Designing a nanobody against a Flavobacterium immunity protein

The target is immunity protein 42 of a polymorphic toxin system from Flavobacterium.

Target sequence: MIIGNKETFAVELTIDENNPKMGYAKLWLQNIFLGTNEDLIYLNGYLIYLIDELLNSKKINLEVEKLTKIEIFNLLKSSLKKRSDYAIIGSTFTDDFEIYSYSKNDDLFVLWKLNGHNDIIFSDLEKYGNEIQFACISQKEVEQIKEKTLEIIKLSI

Starting nanobody, numbered sequentially along the chain: QVQLVETGGGLVQAGGSLRLSCATSGFITNIVLMGWYRQAPGKERELVASIFSTGRINYADSVKGRFTISRDNAKNTISLEMNSLKPDDTAVYYCNIMRNPSDDEFNWGQGTQVTVSS

Structure prediction before any mutation:
Amino acid sequence: MIIGNKETFAVELTIDENNPKMGYAKLWLQNIFLGTNEDLIYLNGYLIYLIDELLNSKKINLEVEKLTKIEIFNLLKSSLKKRSDYAIIGSTFTDDFEIYSYSKNDDLFVLWKLNGHNDIIFSDLEKYGNEIQFACISQKEVEQIKEKTLEIIKLSI
Amino acid sequence: QVQLVETGGGLVQAGGSLRLSCATSGFITNIVLMGWYRQAPGKERELVASIFSTGRINYADSVKGRFTISRDNAKNTISLEMNSLKPDDTAVYYCNIMRNPSDDEFNWGQGTQVTVSS
Repeated sequence: MIIGNKETFAVELTIDENNPKMGYAKLWLQNIFLGTNEDLIYLNGYLIYLIDELLNSKKINLEVEKLTKIEIFNLLKSSLKKRSDYAIIGSTFTDDFEIYSYSKNDDLFVLWKLNGHNDIIFSDLEKYGNEIQFACISQKEVEQIKEKTLEIIKLSI
Repeated sequence: QVQLVETGGGLVQAGGSLRLSCATSGFITNIVLMGWYRQAPGKERELVASIFSTGRINYADSVKGRFTISRDNAKNTISLEMNSLKPDDTAVYYCNIMRNPSDDEFNWGQGTQVTVSS
């Protein structure tokens, strides 16, 4: 099922009938999907955690209108620490992706790319491009879709 | 690759108005932001106004209250209404779009000349 609008922000969700705490999911950000729905996951621990990582994106006062998405991606990737403060960890269903996000003025900016082509085992990723993807989505919409997703997960238990 | 054509420039007296339009080649999806930029002789190109996919609009301080950016969602085009024009607004005006799946740097068109006489 699709929760939300793929053109802005949506969750694609299938709840496992034998174990309703588990299922398959991926996100849709401006018509591009993130993650694979071919990996069985704990929905609350994996899917909702990813959405919360996006909602808790570090604030940055970056003037993106003057930068290319390659420049933005490289800026967010750079860090004096072992891991960038803008890195999105995700879980097993997003392990094939390198993901960064930041917030500005109640908007979430998400940049990601598919890493590595040699060991992709999921069929929905076989034709996925390796270019940097970039989306700008409303924090309010992500919060609303998270709430709807949690309600659906609760009703299935 | 999207091609962009700016129109609507011209010569106008101070205090006058112009409306710029941005025509695009074909239908455009997955737009992150759209913007108007300008470059005066001997100066660097600067941002004038922008619209994000969320609908958030930003203006440069020098044009705020005088210029209005708008988007036609059906055609994914943008316009810039310029009111109370000043000689300092004299520049070549460009539109641009940041979208997926393009990785490219900004692909600038020829622009449209705006000249404001005192």

All structures and binding effects here are computed, not measured.

1. Binder L33, in CDR1, rests against target E65. Would L33I make the complex more or less stable? Result: More stable, by prediction, so this becomes the current lead. Isoleucine keeps E65 and adds target F109 and F134. Branching nearer the backbone probably suits this aromatic patch on the target's strands.

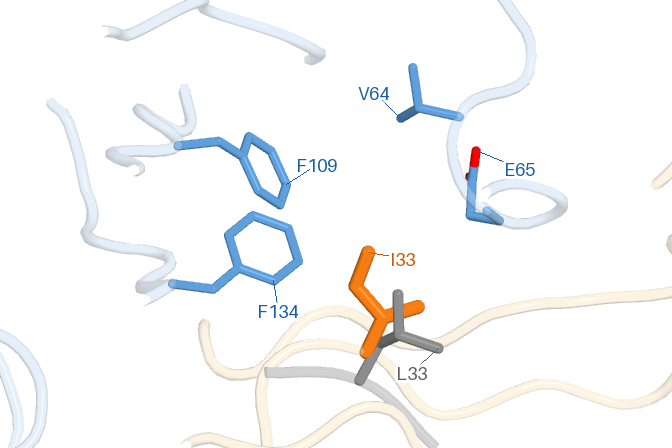
L33I beside target V64, E65, F109 and F134, with the old side chain gray, the new one orange and target residues blue. These views use one predicted model apiece and draw its polar contacts as dashes; the description keeps to bonds found in a majority of the models.

2. In CDR2, R56 lies along target N105, D106 and D107, hydrogen-bonding to the N105 backbone and forming a salt bridge with D107. R99, in CDR3, has no steady partner. Is R56S+R99W a better binder than the current lead? Result: No, it is predicted to be far poorer. No reliable binding position emerges, and this step cannot apportion blame between the mutations.

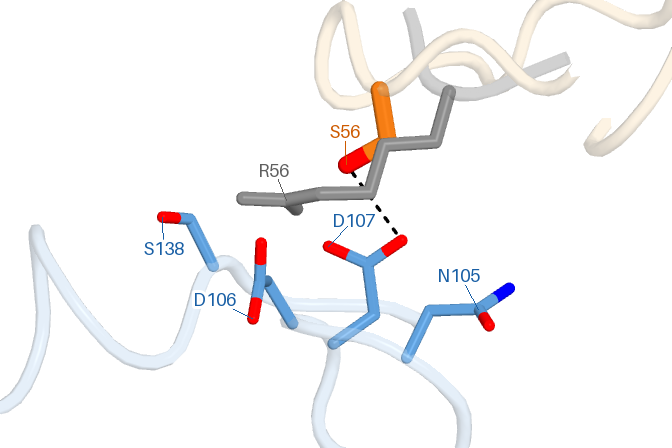
R56S near target N105, D106, D107 and S138.

3. I31, in CDR1, hydrogen-bonds to target Q30 through its backbone. Is I31A worth making? Result: Probably not here; binding is predicted to fall. The backbone bond survives, but binder I33 loses target F109 and binder F52 loses target D107. The effect seems indirect, perhaps a shift in how the loop sits.

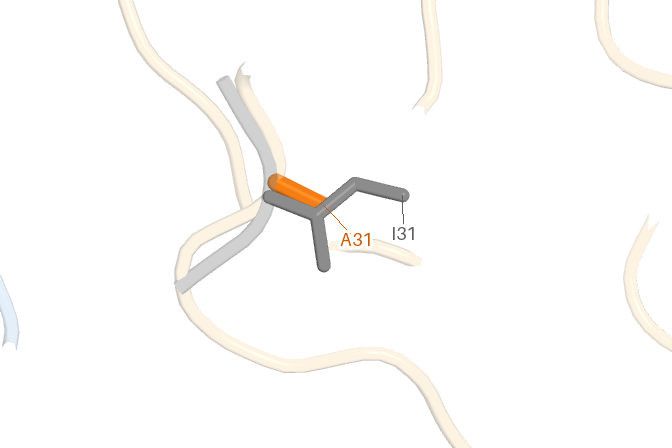
I31A, with no target residue close enough to be drawn.

4. F106, in CDR3, covers target K66, L67 and T68. If the binder carried F106N, would binding get stronger? Result: No, it is expected to stay about the same, and the lead stands. The small, polar asparagine touches only T68, suggesting that the ring's wider contacts contribute little.

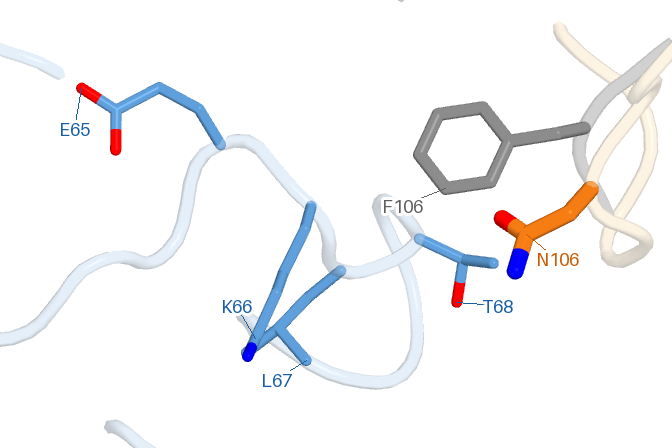
F106N near target E65, K66, L67 and T68.

5. The ring of F52, in CDR2, sits against target E65, D107, F109 and C136. Is F52G an improvement over the current lead? Result: No, it is predicted to be a large step backward. The variant cannot be placed with confidence. Glycine probably leaves a cavity where the ring bridged the target's helix and strands, and it may also loosen the loop.

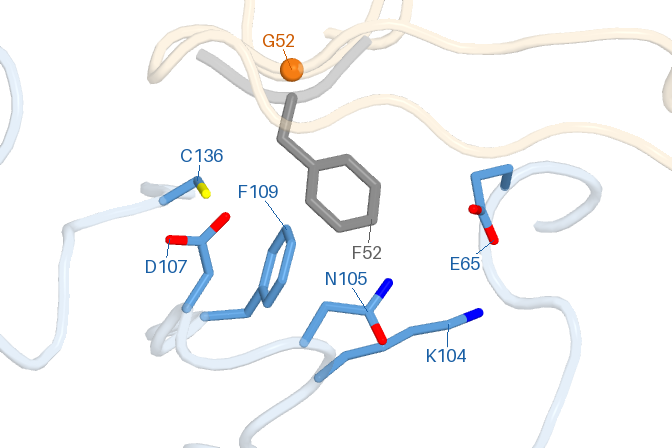
F52G laid onto the earlier design's pose, among target E65, D107, F109 and C136.

6. Return to binder F106, against target K66, L67 and T68. True or false: F106W would cost some binding. Result: True, and the predicted loss is large. Tryptophan keeps T68 and hydrogen-bonds to the L67 backbone, but binder I33, F52 and R56 each lose contact with a partner. Since asparagine is tolerated here, the likely trouble is bulk that nudges the binder out of place.

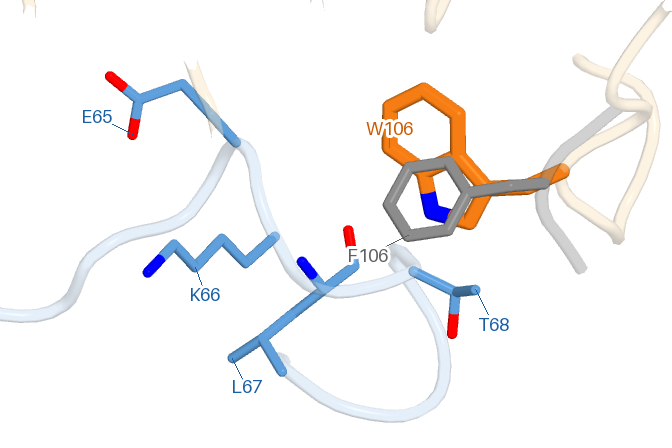
F106W near target E65, K66, L67 and T68.

7. N30, in CDR1, only grazes target Q30 and N31. With N30G, would the complex be more or less stable? Result: Less stable, by prediction. Glycine has no steady partner, and nearby V32 loses target A135. So light a contact hardly explains the drop; asparagine may help shape CDR1.

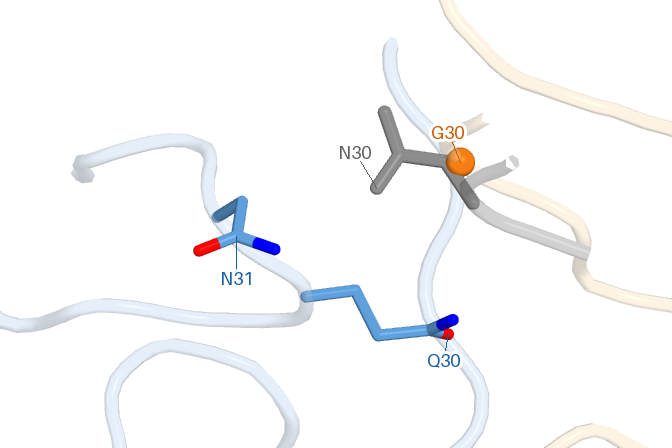
N30G near target Q30 and N31.

8. Binder I31 bonds to target Q30 through its backbone, while S53, in CDR2, hydrogen-bonds to the backbone of target C136. Does I31A+S53A bind better than the current lead? Result: No, it is predicted to be far poorer. A31 keeps its bond, but A53, lacking a hydroxyl, merely brushes Q30 and C136. The drop exceeds that of I31A alone, suggesting that the serine's bond to the strand matters.

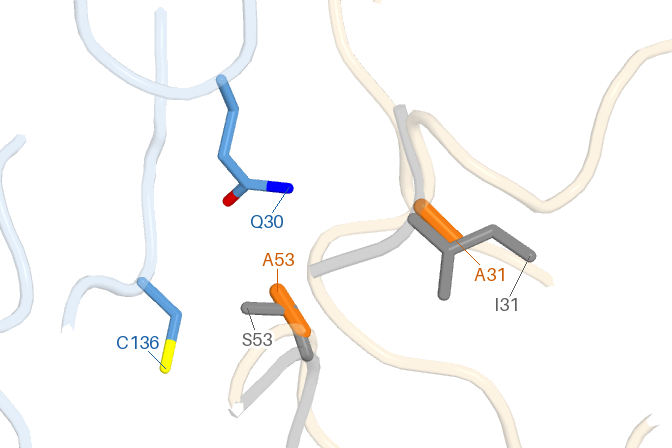
I31A+S53A near target Q30 and C136.

9. In CDR2, S50 lightly touches target E65, and F52 meets E65, D107, F109 and C136. Is S50R+F52Y worth trying? Result: Probably not; binding is predicted to fall sharply. No dependable pose is found. Arginine could in principle pair with E65, but its length or tyrosine's added hydroxyl may crowd the site, and neither is tested alone.

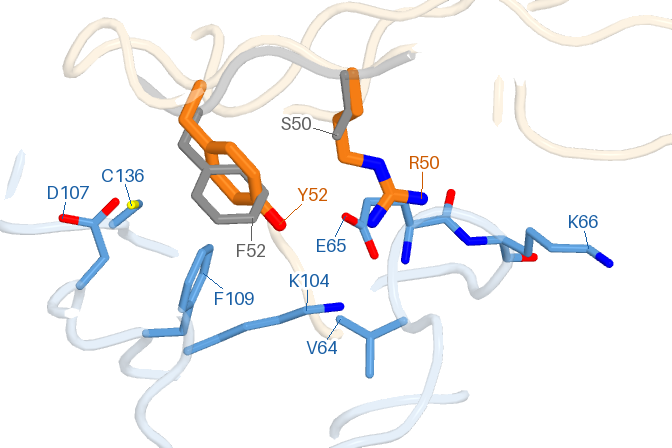
S50R+F52Y laid onto the earlier design's pose, near target E65, K104, D107, F109 and C136.

10. Binder I33 nestles against target E65, F109 and F134, and D104, in CDR3, touches target I70. Would I33Y+D104L strengthen binding? Result: No, it is expected to weaken greatly. The modelled placement is uncertain. Tyrosine may be too large for a space that suits isoleucine, though losing the aspartate could equally be responsible.

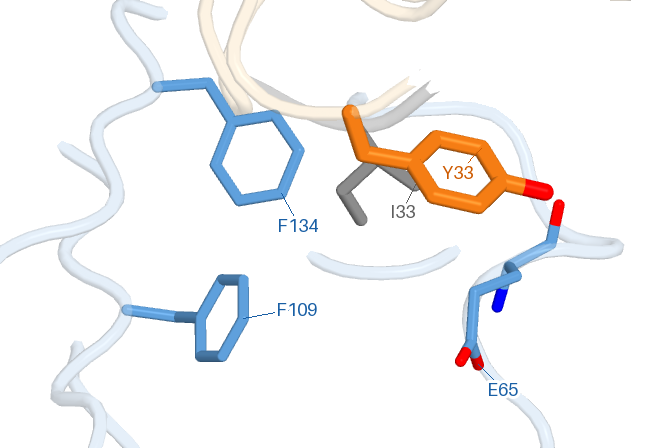
I33Y laid onto the earlier design's pose, near target E65, F109 and F134.

11. Binder R56 spans target N105 to D107, with its salt bridge to D107, while P101, in CDR3, skims target K69 and E131. Is R56S+P101G an improvement? Result: Yes, a predicted improvement, and both mutations enter the current lead. S56 hydrogen-bonds to D107, G101 has no steady contact, and binder M98 gains target F134. The salt bridge appears dispensable, and glycine may let CDR3 settle differently, but neither mutation can take sole credit.

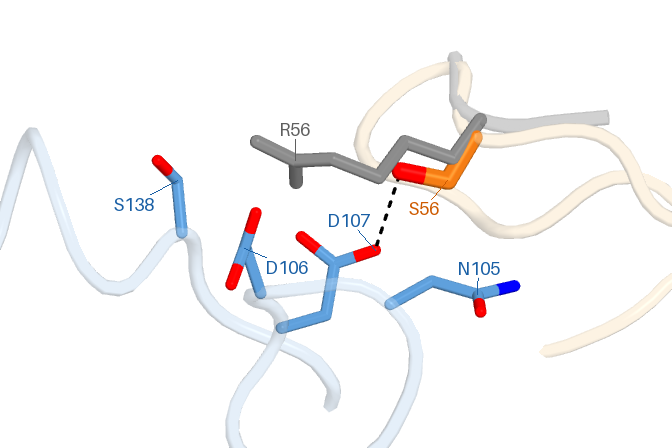
R56S near target N105, D106, D107 and S138.

12. Binder F106 still lies over target K66, L67 and T68. True or false: F106M would cost some binding. Result: False; binding is predicted to hold about level, and the lead is unchanged. Flexible methionine reaches the same residues. As with asparagine, this suggests that the site needs no aromatic ring.

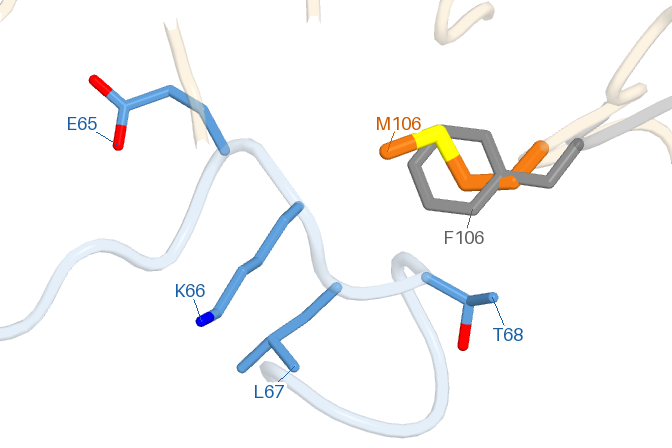
F106M near target E65, K66, L67 and T68.

13. In CDR1, I31 makes its backbone bond to target Q30, and V32 leans on target F109, F134 and A135. Would I31S+V32L leave the complex more or less stable? Result: Much less stable, by prediction. S31 loses the bond, L32 trades F109 for C136, and binder N100 loses contacts with target Q133 and F134. The longer leucine may push the binder along the strand, although the serine could share the blame.

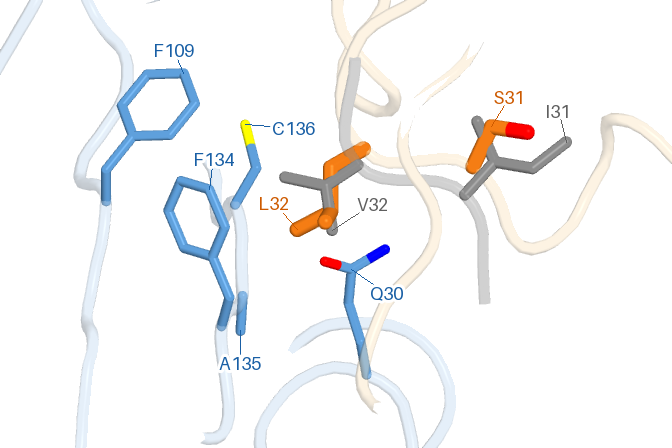
I31S+V32L near target Q30, F109, F134, A135 and C136.

14. Binder I31 holds target Q30 by a backbone bond, and R99 now just reaches target K69. Is I31A+R99W a better binder than the current lead? Result: Yes, it is predicted to be better, and both mutations are carried forward. A31 keeps the bond, and W99 only brushes K69 and F134. The gains lie elsewhere: binder S53 hydrogen-bonds to Q30, while N100 leaves Q133 and bonds to the Q30 backbone and, backbone to backbone, to F134. Both mutations appeared in earlier losing variants, so their effect probably depends on the surrounding loops, perhaps including G101.

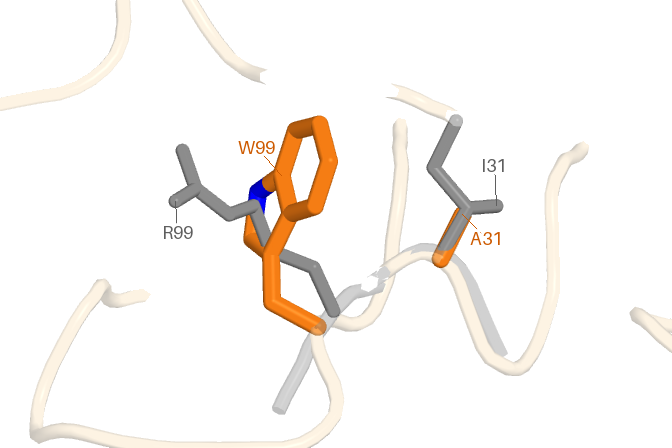
I31A+R99W, with no target residue close enough to be drawn.

15. N58, in CDR2, hydrogen-bonds to target N105. Is N58D worth it? Result: Not for binding; little change is expected, so the lead stays. Aspartate forms a salt bridge with target K104 but also sits near the negative E65. Attraction and repulsion plausibly cancel.

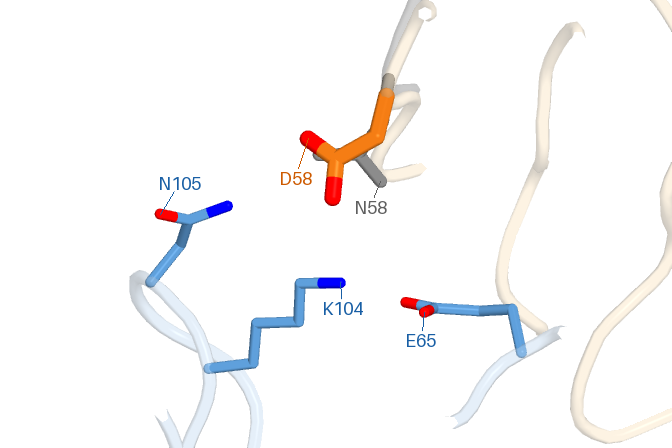
N58D near target E65, K104 and N105.

16. N100, in CDR3, touches target I32 and hydrogen-bonds to the backbones of target Q30 and F134. If the binder carried N100W, would binding get stronger? Result: No, it is predicted to weaken greatly, and the mutation is dropped. No convincing complex is modelled. The large ring probably cannot fit where a compact amide supplies a hydrogen bond.

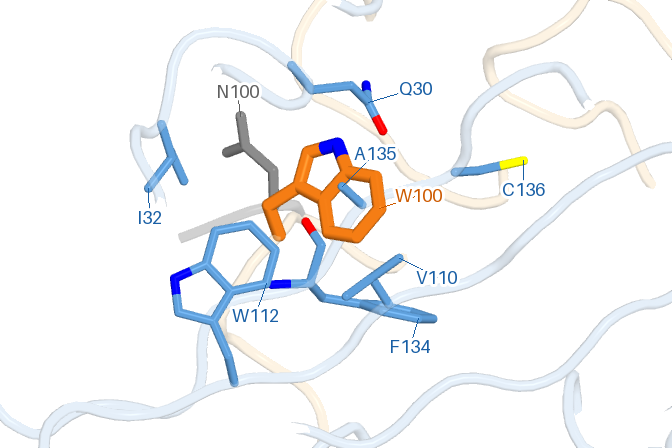
N100W laid onto the earlier design's pose, near target Q30, I32, F134, A135 and C136.

The best design overall comes from step 14 and carries I31A+L33I+R56S+R99W+P101G. It is predicted to bind far better than the start, with a confidently modelled interface.

Final sequence: QVQLVETGGGLVQAGGSLRLSCATSGFITNAVIMGWYRQAPGKERELVASIFSTGSINYADSVKGRFTISRDNAKNTISLEMNSLKPDDTAVYYCNIMWNGSDDEFNWGQGTQVTVSS

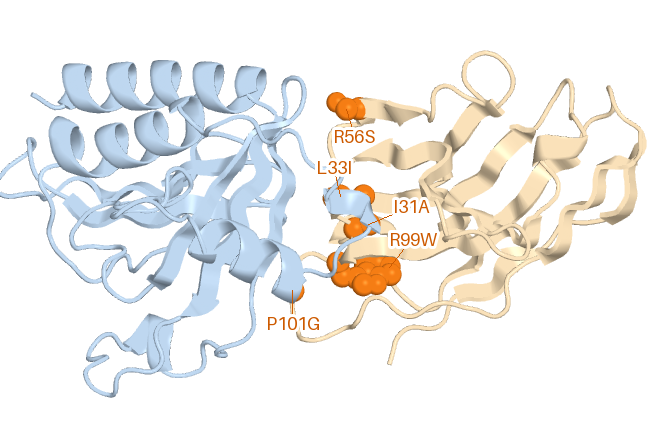
The whole final complex, with the target pale blue, the binder pale orange and side chains that differ from the start as orange spheres.

What does this target want? The predictions favor closely fitting hydrophobic side chains around target F109, F134 and neighboring E65: valine at binder position 32, isoleucine at 33 and phenylalanine at 52. Around these, they favor small hydrogen-bonding residues, with binder S53 meeting target Q30 and C136, S56 meeting D107, and N100 meeting the Q30 and F134 backbones. Binder Y37, L47, T54 and M98 also line the modelled interface, but no mutation tests them.

Binder position 106 tolerates asparagine or methionine, and 58 tolerates aspartate, without predicted gain. The predictions argue against tryptophan at 100 or 106, glycine at 30 or 52, and removing the hydroxyl at 53. Larger residues at 32, 33, 50 and 52 look risky, though they appear only in paired mutations. A31, W99 and G101 are favored in combination, with no evidence that any of them helps alone.